Reading one binding site through a series of mutations

A tyrosine on a helix is the landmark of this site: its ring is greasy, its hydroxyl is polar, and a binder has to satisfy both. The protein that carries it is an IPExxxVDY family protein from Robiginitalea, and the sequence below may be only one domain of it. The binder is a small protein of 75 residues.

Target sequence: MGATLNIWEDLLQDTTFGLFAIHSQLEDYALAYALNQACSIKLRRLREDLELDRQVNFPLFQYKDEANQREWTLVRNSGISTGAGPAAGLFPDEPSHRRHYLIPEKKEVDYFLKLDGEDGEQKLVARLLSVEKIITAYRLEASELKSKQNLIF

Starting binder sequence: SEEEFYEMLEEDPKLKEQFEEYKREAEELGVPFSLEVFMMAAGGEYPEDVVEEYKDQLTPEEREKLVEVLKKVFN

Predicted complex (target, then binder):
Amino acid sequence: MGATLNIWEDLLQDTTFGLFAIHSQLEDYALAYALNQACSIKLRRLREDLELDRQVNFPLFQYKDEANQREWTLVRNSGISTGAGPAAGLFPDEPSHRRHYLIPEKKEVDYFLKLDGEDGEQKLVARLLSVEKIITAYRLEASELKSKQNLIF
Amino acid sequence: SEEEFYEMLEEDPKLKEQFEEYKREAEELGVPFSLEVFMMAAGGEYPEDVVEEYKDQLTPEEREKLVEVLKKVFN
């Protein structure tokens, strides 16, 4: 039975991604630039934002590393509602410009770096921490997040 | 912030060279100068998309020229 579990763990590894939290006060484009330099990658802003509930957009910066079969995606945890129409206010005391979080249970995290493809996780965190304007960075287990479905994109 | 930007320039000769080119090209074409516009393009935003975000602050002529400046500096 142990060998069967190892086979399933290998299959799940093929369908999962690395997830890293980044605490930084940089704007997303400035952080993307810094990451490109530190990691020797070429994050570019995608033309389509990640859209939640058709009213909240999250800009995505992505780099597809064909040589290593790896895909990097940077996304801000906080989004701003694009629906400026009448407040759909069941809660009239809430402002229409409230911040919305991609992962609400991790409001303290400024950015997520999603990495499809594997290895060098210890080295990646060390590389992230080498960036002066990154306050801290660490790996998260996406499977332990309540809102993990928001990271499937 | 503006202070964080200038700190980045002092530590990154390539970015500093691009910034000086941006300043030169923008002045020659008479296009408004913006640190935020420069950094958005440096961070991998497409020039056309950056300019579209600020279209209310630019004339149609300024928009075309700014796209040209950003493409020249970063492409």

The landmark is the target's Y33. Beside it on the target's helices sit Y29, A30 and A32. Nearby loops add a positively charged stretch, R44, R45 and R47, and a mixed pair, E132 and K133. The starting binder meets Y33 with M8, D12 and L15, and Y29 with M39 and M40. Its E36 hydrogen-bonds to Y29. Its E45 and D49 form salt bridges with R45 and R47, Y46 lies against R47, and E7 pairs with K133.

Every structure and every verdict here is computed, and nothing has been measured at the bench. Each design below is one mutation made on the baseline, the best design so far, and it replaces the baseline only if it is predicted to bind better.

1. Does the target end up held more firmly than by the baseline when A becomes K at position 42, on the binder's third helix? No, the predicted binding is far weaker, and the baseline stays. A42 is a small residue that only just reaches the target's Y33. With K42 the model finds no placement it can trust. A likely reason is size and charge: a long, charged chain replaces a methyl group where there may be little room.

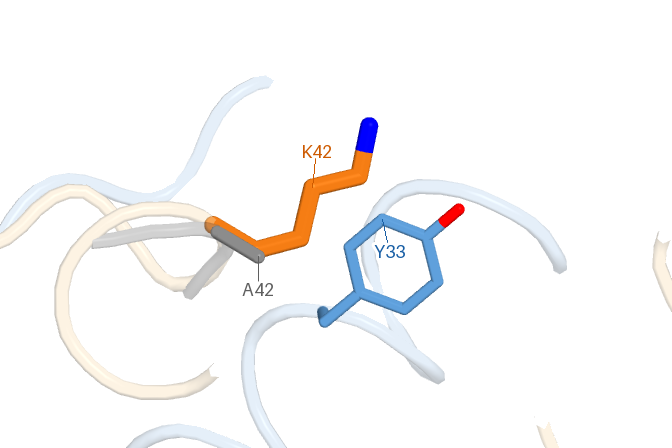
A to K at position 42, laid onto the earlier design's pose, with the old side chain in gray, the new one in orange and the target's Y33 in blue. Each close-up shows one of several predicted models, with close polar atoms joined by dashes; the text counts only contacts that most of the models share.

2. What does M to R at position 8, on the first helix, do to the interaction with the target? It loosens it, by prediction, and the baseline stays. M8 rests against the target's Y33, one greasy surface on another. R8 leaves the model without a reliable pose, so its new contacts can't be read. Perhaps a charged group is simply a poor substitute for a greasy one beside that ring.

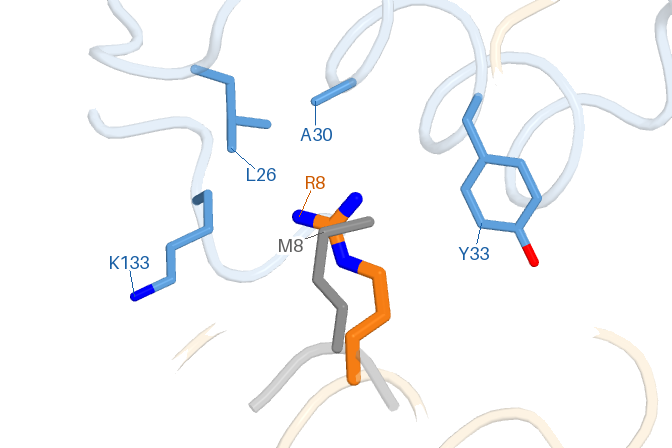
M to R at position 8, shown with the target's L26, A30, Y33 and K133.

3. How does the Y to F substitution at position 46, in a binder loop, alter the interaction between binder and target? It is predicted to be greatly diminished, so the baseline is kept. Y46 lies against the target's R47. F46 keeps the ring and loses only the hydroxyl, yet the modelled complex is no longer dependable. This suggests that the hydroxyl matters, although the baseline's contacts show no hydrogen bond from it.

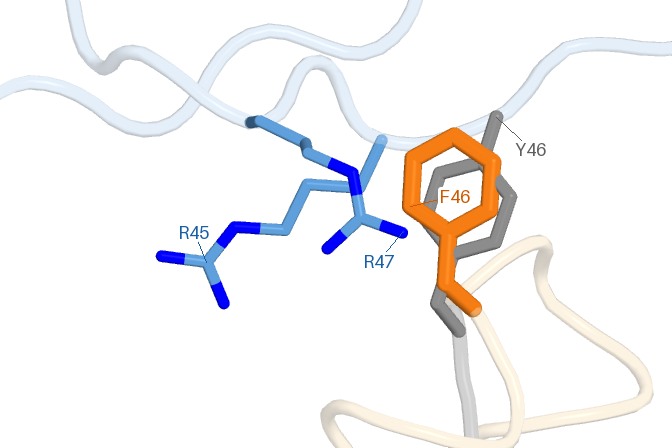
Y to F at position 46, shown with the target's R45 and R47.

4. Does Y to L at position 46 undermine what the baseline already does well against the target? Yes, the predicted binding is weaker, and the baseline stands. L46 gives up both the ring and the hydroxyl that Y46 offers beside the target's R47, and again the model can't settle on a convincing pose. A purely greasy side chain seems a poor match for a neighborhood of arginines.

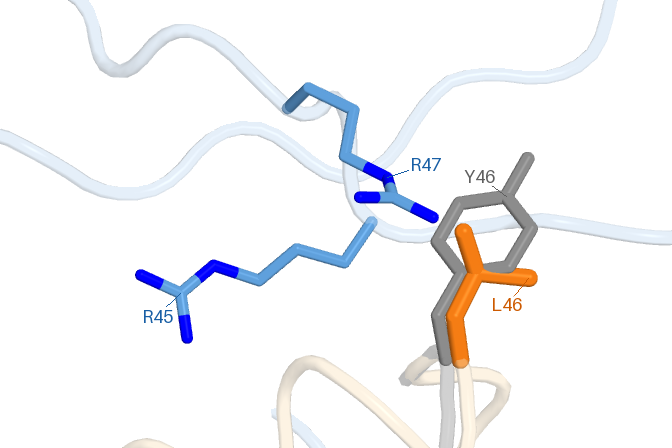
Y to L at position 46, laid onto the earlier design's pose, with the target's R45 and R47.

5. Is the target bound more firmly once Y becomes W at position 46? No, just about as firmly, according to the prediction, so the baseline isn't replaced. W46 covers both R44 and R47 of the target, and its side chain hydrogen-bonds to the backbone of R45. Elsewhere, D12 gains a hydrogen bond to the target's Q37, while E7 loses its salt bridge with K133 and E45 loses its contact with F61. These gains and losses may roughly cancel. Like Y, W combines a ring with a polar group.

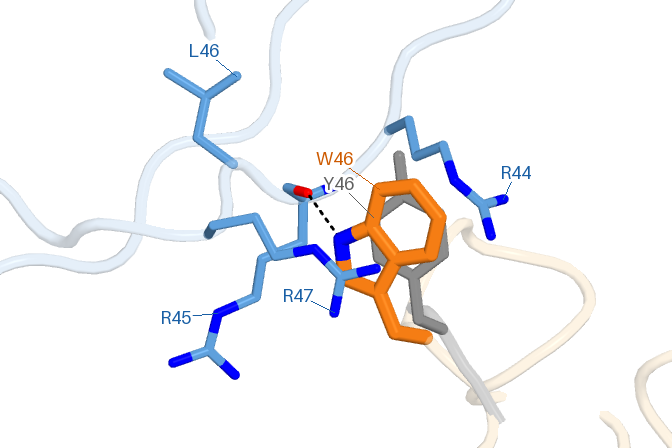
Y to W at position 46, shown with the target's R44, R45, L46 and R47.

6. What happens to the interaction when G becomes A at position 43, near the end of the third helix? It loosens badly in the prediction, and the baseline stays. G43 has no side chain, and it sits at the edge of contact with the target's Y29, A32, Y33, L43 and F61. Adding one methyl group is enough to cost the model its confidence in the pose. The likeliest reading is a tight fit.

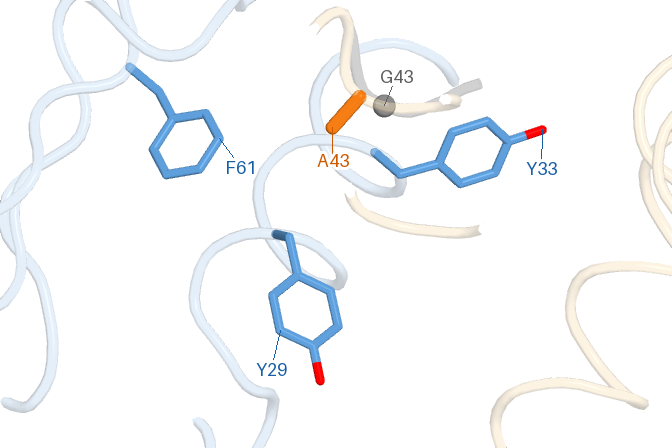
G to A at position 43, shown with the target's Y29, Y33 and F61.

7. How does the D to A substitution at position 12, in the loop after the first helix, change the way binder and target interact? The predicted interaction is much diminished, and the baseline holds its place. D12 hydrogen-bonds to the target's Y33 and also lies against it. A12 can't make that side-chain bond, and no trustworthy pose emerges. The loss of a polar partner for Y33 probably accounts for much of this.

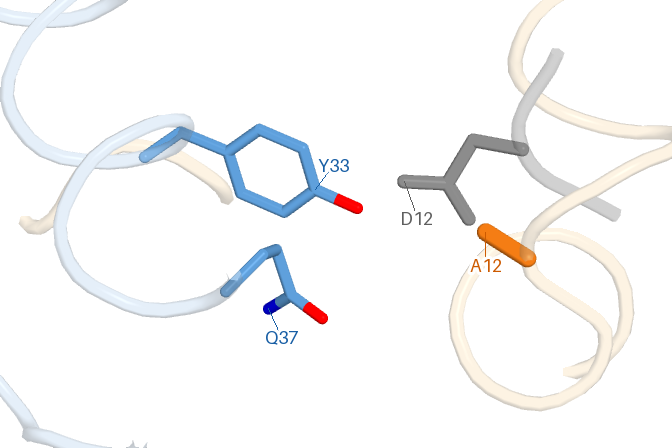
D to A at position 12, shown with the target's Y33 and Q37.

8. Does G to Y at position 43 undermine the baseline's strengths? Yes, severely, by prediction, and the mutation isn't kept. The target is full of aromatic rings here, so another ring might look welcome. But G43 already sits close to Y29, Y33 and F61, and Y43 gives no pose the model will vouch for. As with alanine at this position, bulk is the probable problem.

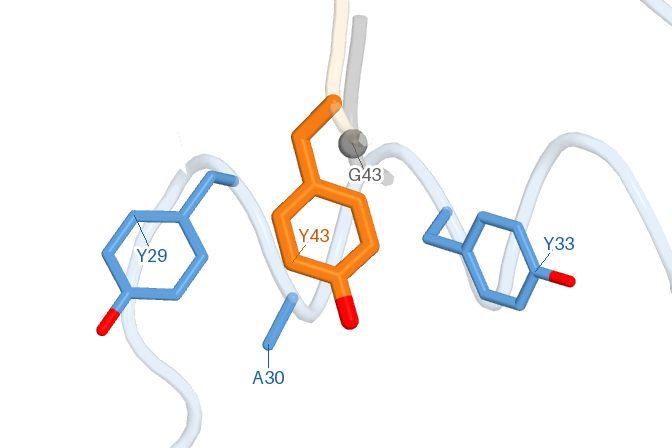
G to Y at position 43, shown with the target's Y29, A30 and Y33.

9. Does L to Y at position 15, on the second helix, leave the target bound more firmly? No, the predicted binding is about the same, and the baseline remains. L15 rests against the target's Y33, and so does Y15. Elsewhere, E4 picks up a contact with L26, with no clear benefit. It seems that either a greasy side chain or an aromatic one can cover Y33 from this position.

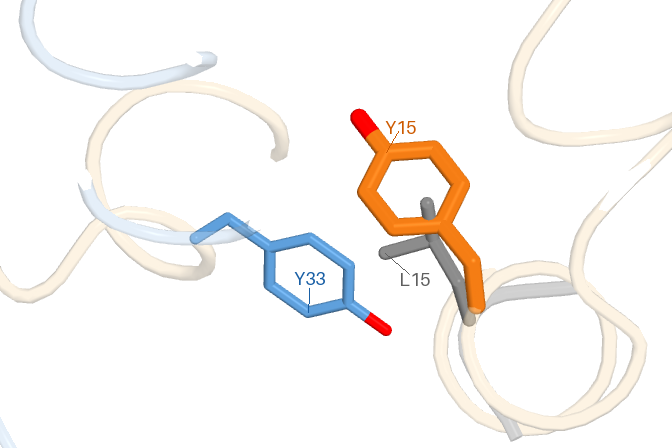
L to Y at position 15, shown with the target's Y33.

10. What does M to K at position 40, on the third helix, do to the interaction? It tightens it, and by a wide margin in the prediction, so this design becomes the new baseline. Both M40 and K40 lie against the target's Y29. Around them, F5 gains a contact with Y29, while E36 loses its hydrogen bond to the same residue. A lysine's long chain can cover a ring much as methionine does, but these contacts don't explain so large a gain.

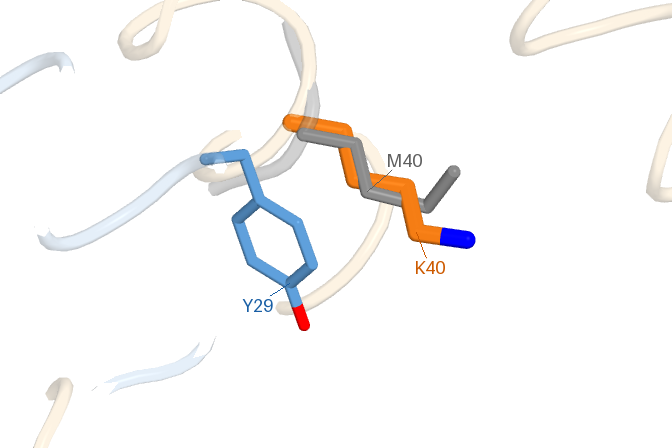
M to K at position 40, shown with the target's Y29.

11. On this new baseline, how does the M to Q substitution at position 39 alter the interaction? It is strongly diminished, by prediction, and the baseline with K40 stays. Q39 still touches the target's Y29, as M39 does, but F5 loses its contact there. Q is more polar than M, so it may be a poorer partner for the ring.

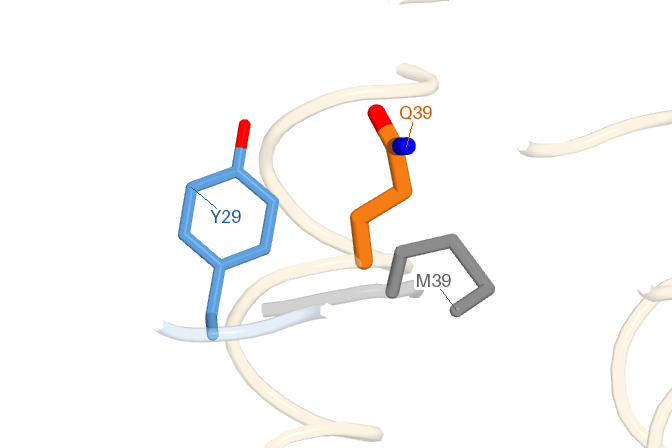
M to Q at position 39, shown with the target's Y29.

12. Does D to N at position 49, on the fourth helix, undermine the baseline? Yes, heavily, in the model's estimate, and the baseline is unchanged. D49 forms a salt bridge with the target's R47 and lies against it. N49 is nearly the same size but carries no charge, and it keeps only a marginal contact. F5 also loses its hold on Y29. The missing negative charge is the simplest explanation.

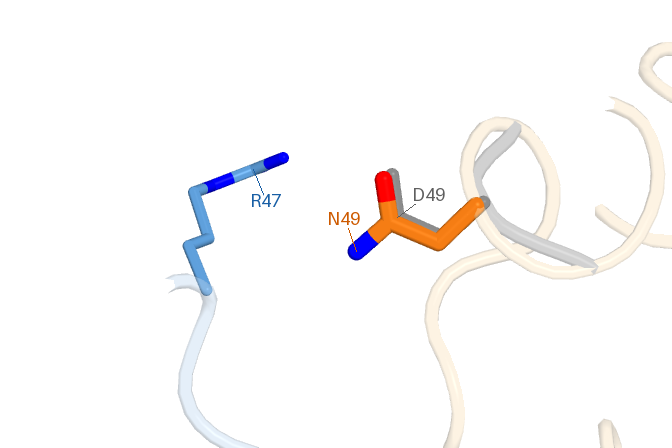
D to N at position 49, shown with the target's R47.

13. With K40 now in place, does A to K at position 42 leave the target bound more firmly? No, the predicted binding is again far weaker, and the baseline stays. A42 still only grazes the target's Y33, and K42 still yields no usable pose. The change at position 40 hasn't made this spot any more tolerant of a long, charged side chain.

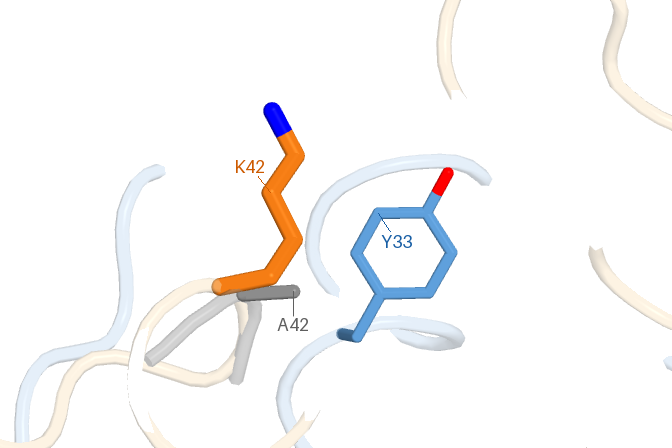
A to K at position 42 on the baseline with K40, shown with the target's Y33.

14. What does E to D at position 11, on the first helix, do to the interaction? Nothing notable; it is predicted to hold about as well, and the baseline is kept. E11 sits near the target's E132, where like charges face each other, and D11 does the same. The mutation shortens the side chain but leaves its charge alone, which fits the flat result.

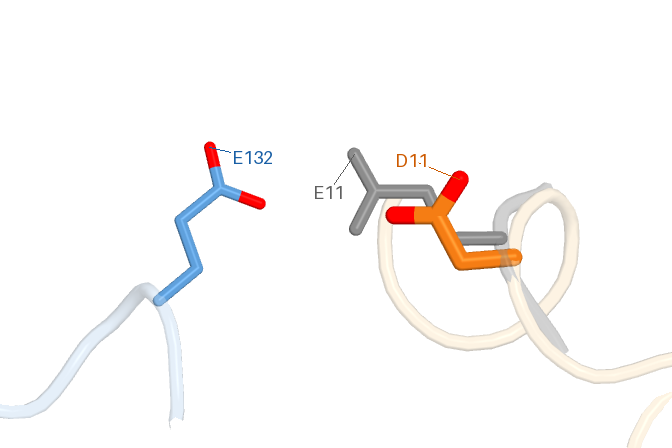
E to D at position 11, shown with the target's E132.

15. How does the F to L substitution at position 5, on the first helix, alter the interaction? It is enhanced, by prediction, and this design becomes the baseline. F5 touches the target's Y29 and A30, while L5 touches only Y29. Fewer contacts and a better verdict don't obviously go together, so the contacts leave the gain unexplained. What can be said is that a smaller greasy side chain serves here.

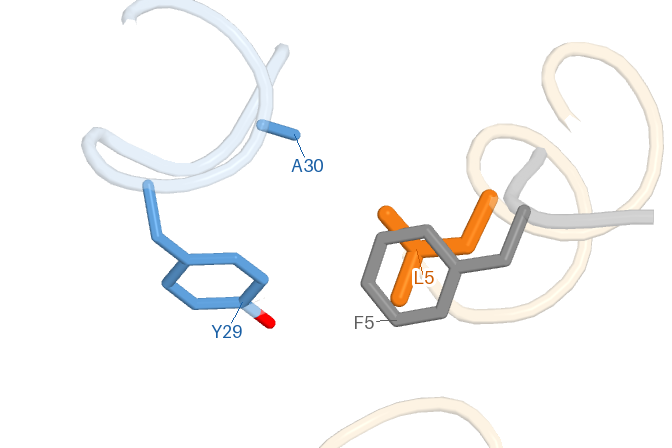
F to L at position 5, shown with the target's Y29 and A30.

16. Now that L5 has joined K40, does A to K at position 42 undermine the baseline? Yes, once more by a wide margin in the prediction, and the baseline stands. A42 keeps its slight contact with the target's Y33, and K42 again leaves the model without a dependable complex. The same reading applies: too long, and charged, for this spot.

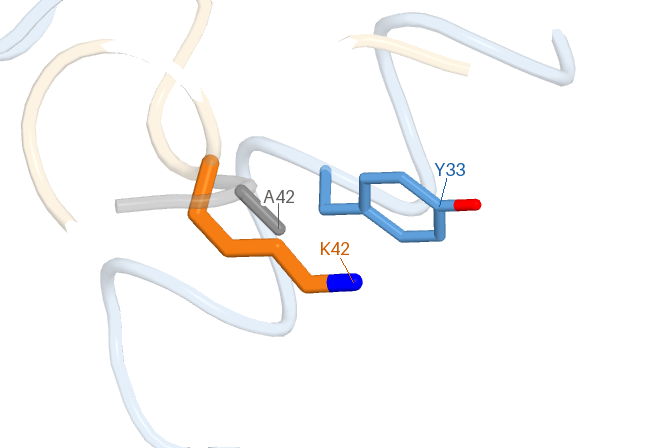
A to K at position 42 on the baseline with L5 and K40, shown with the target's Y33.

17. Does E to L at position 4, near the start of the first helix, leave the target bound more firmly? Yes, more firmly, by prediction, and the design is carried forward. E4 lies against the target's Q25 and L26; L4 covers both and reaches K133 as well. E11 also gains a salt bridge with K133. A greasy side chain probably suits L26 better than a charged one does.

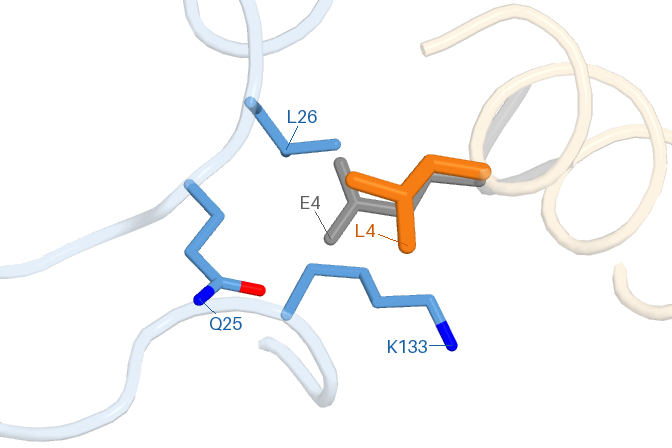
E to L at position 4, shown with the target's Q25, L26 and K133.

This last design is the overall best, carrying L4, L5 and K40, and it is predicted to bind far better than the starting one.

Final binder sequence: SEELLYEMLEEDPKLKEQFEEYKREAEELGVPFSLEVFMKAAGGEYPEDVVEEYKDQLTPEEREKLVEVLKKVFN

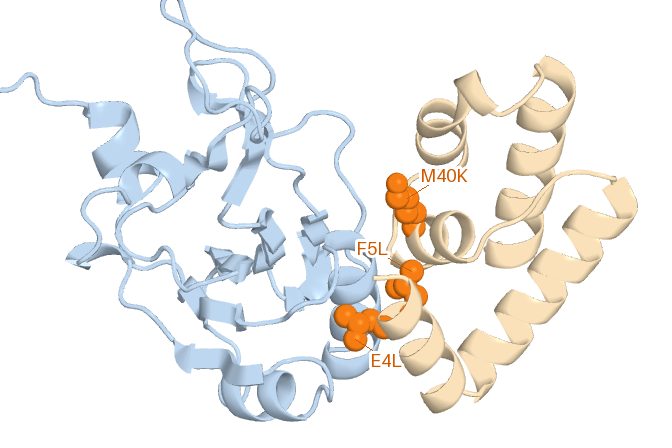
The whole final complex, with the target in pale blue, the binder in pale orange and the side chains that differ from the start as orange spheres.

What does this target want from a binder? Around its Y29 and Y33, the predictions favor greasy side chains at positions 5, 8 and 39, and either L or Y at 15. K at 40 is favored over M, for reasons the contacts don't reveal. L at 4 suits the patch around L26. D at 12 gives Y33 a polar partner, and replacing it with A is costly.

Along the target's arginines, the predictions favor a negative charge at 49 and a ring with a polar group at 46, where Y and W do about equally well and F and L do worse. E45 and E53 pair with R45 in the final model, and E7 and E11 with K133, though no mutation removes any of those charges to test them.

What should be avoided is bulk at 43, where even A is too much, a long charged chain at 42, R at 8, Q at 39, and the loss of charge at 49.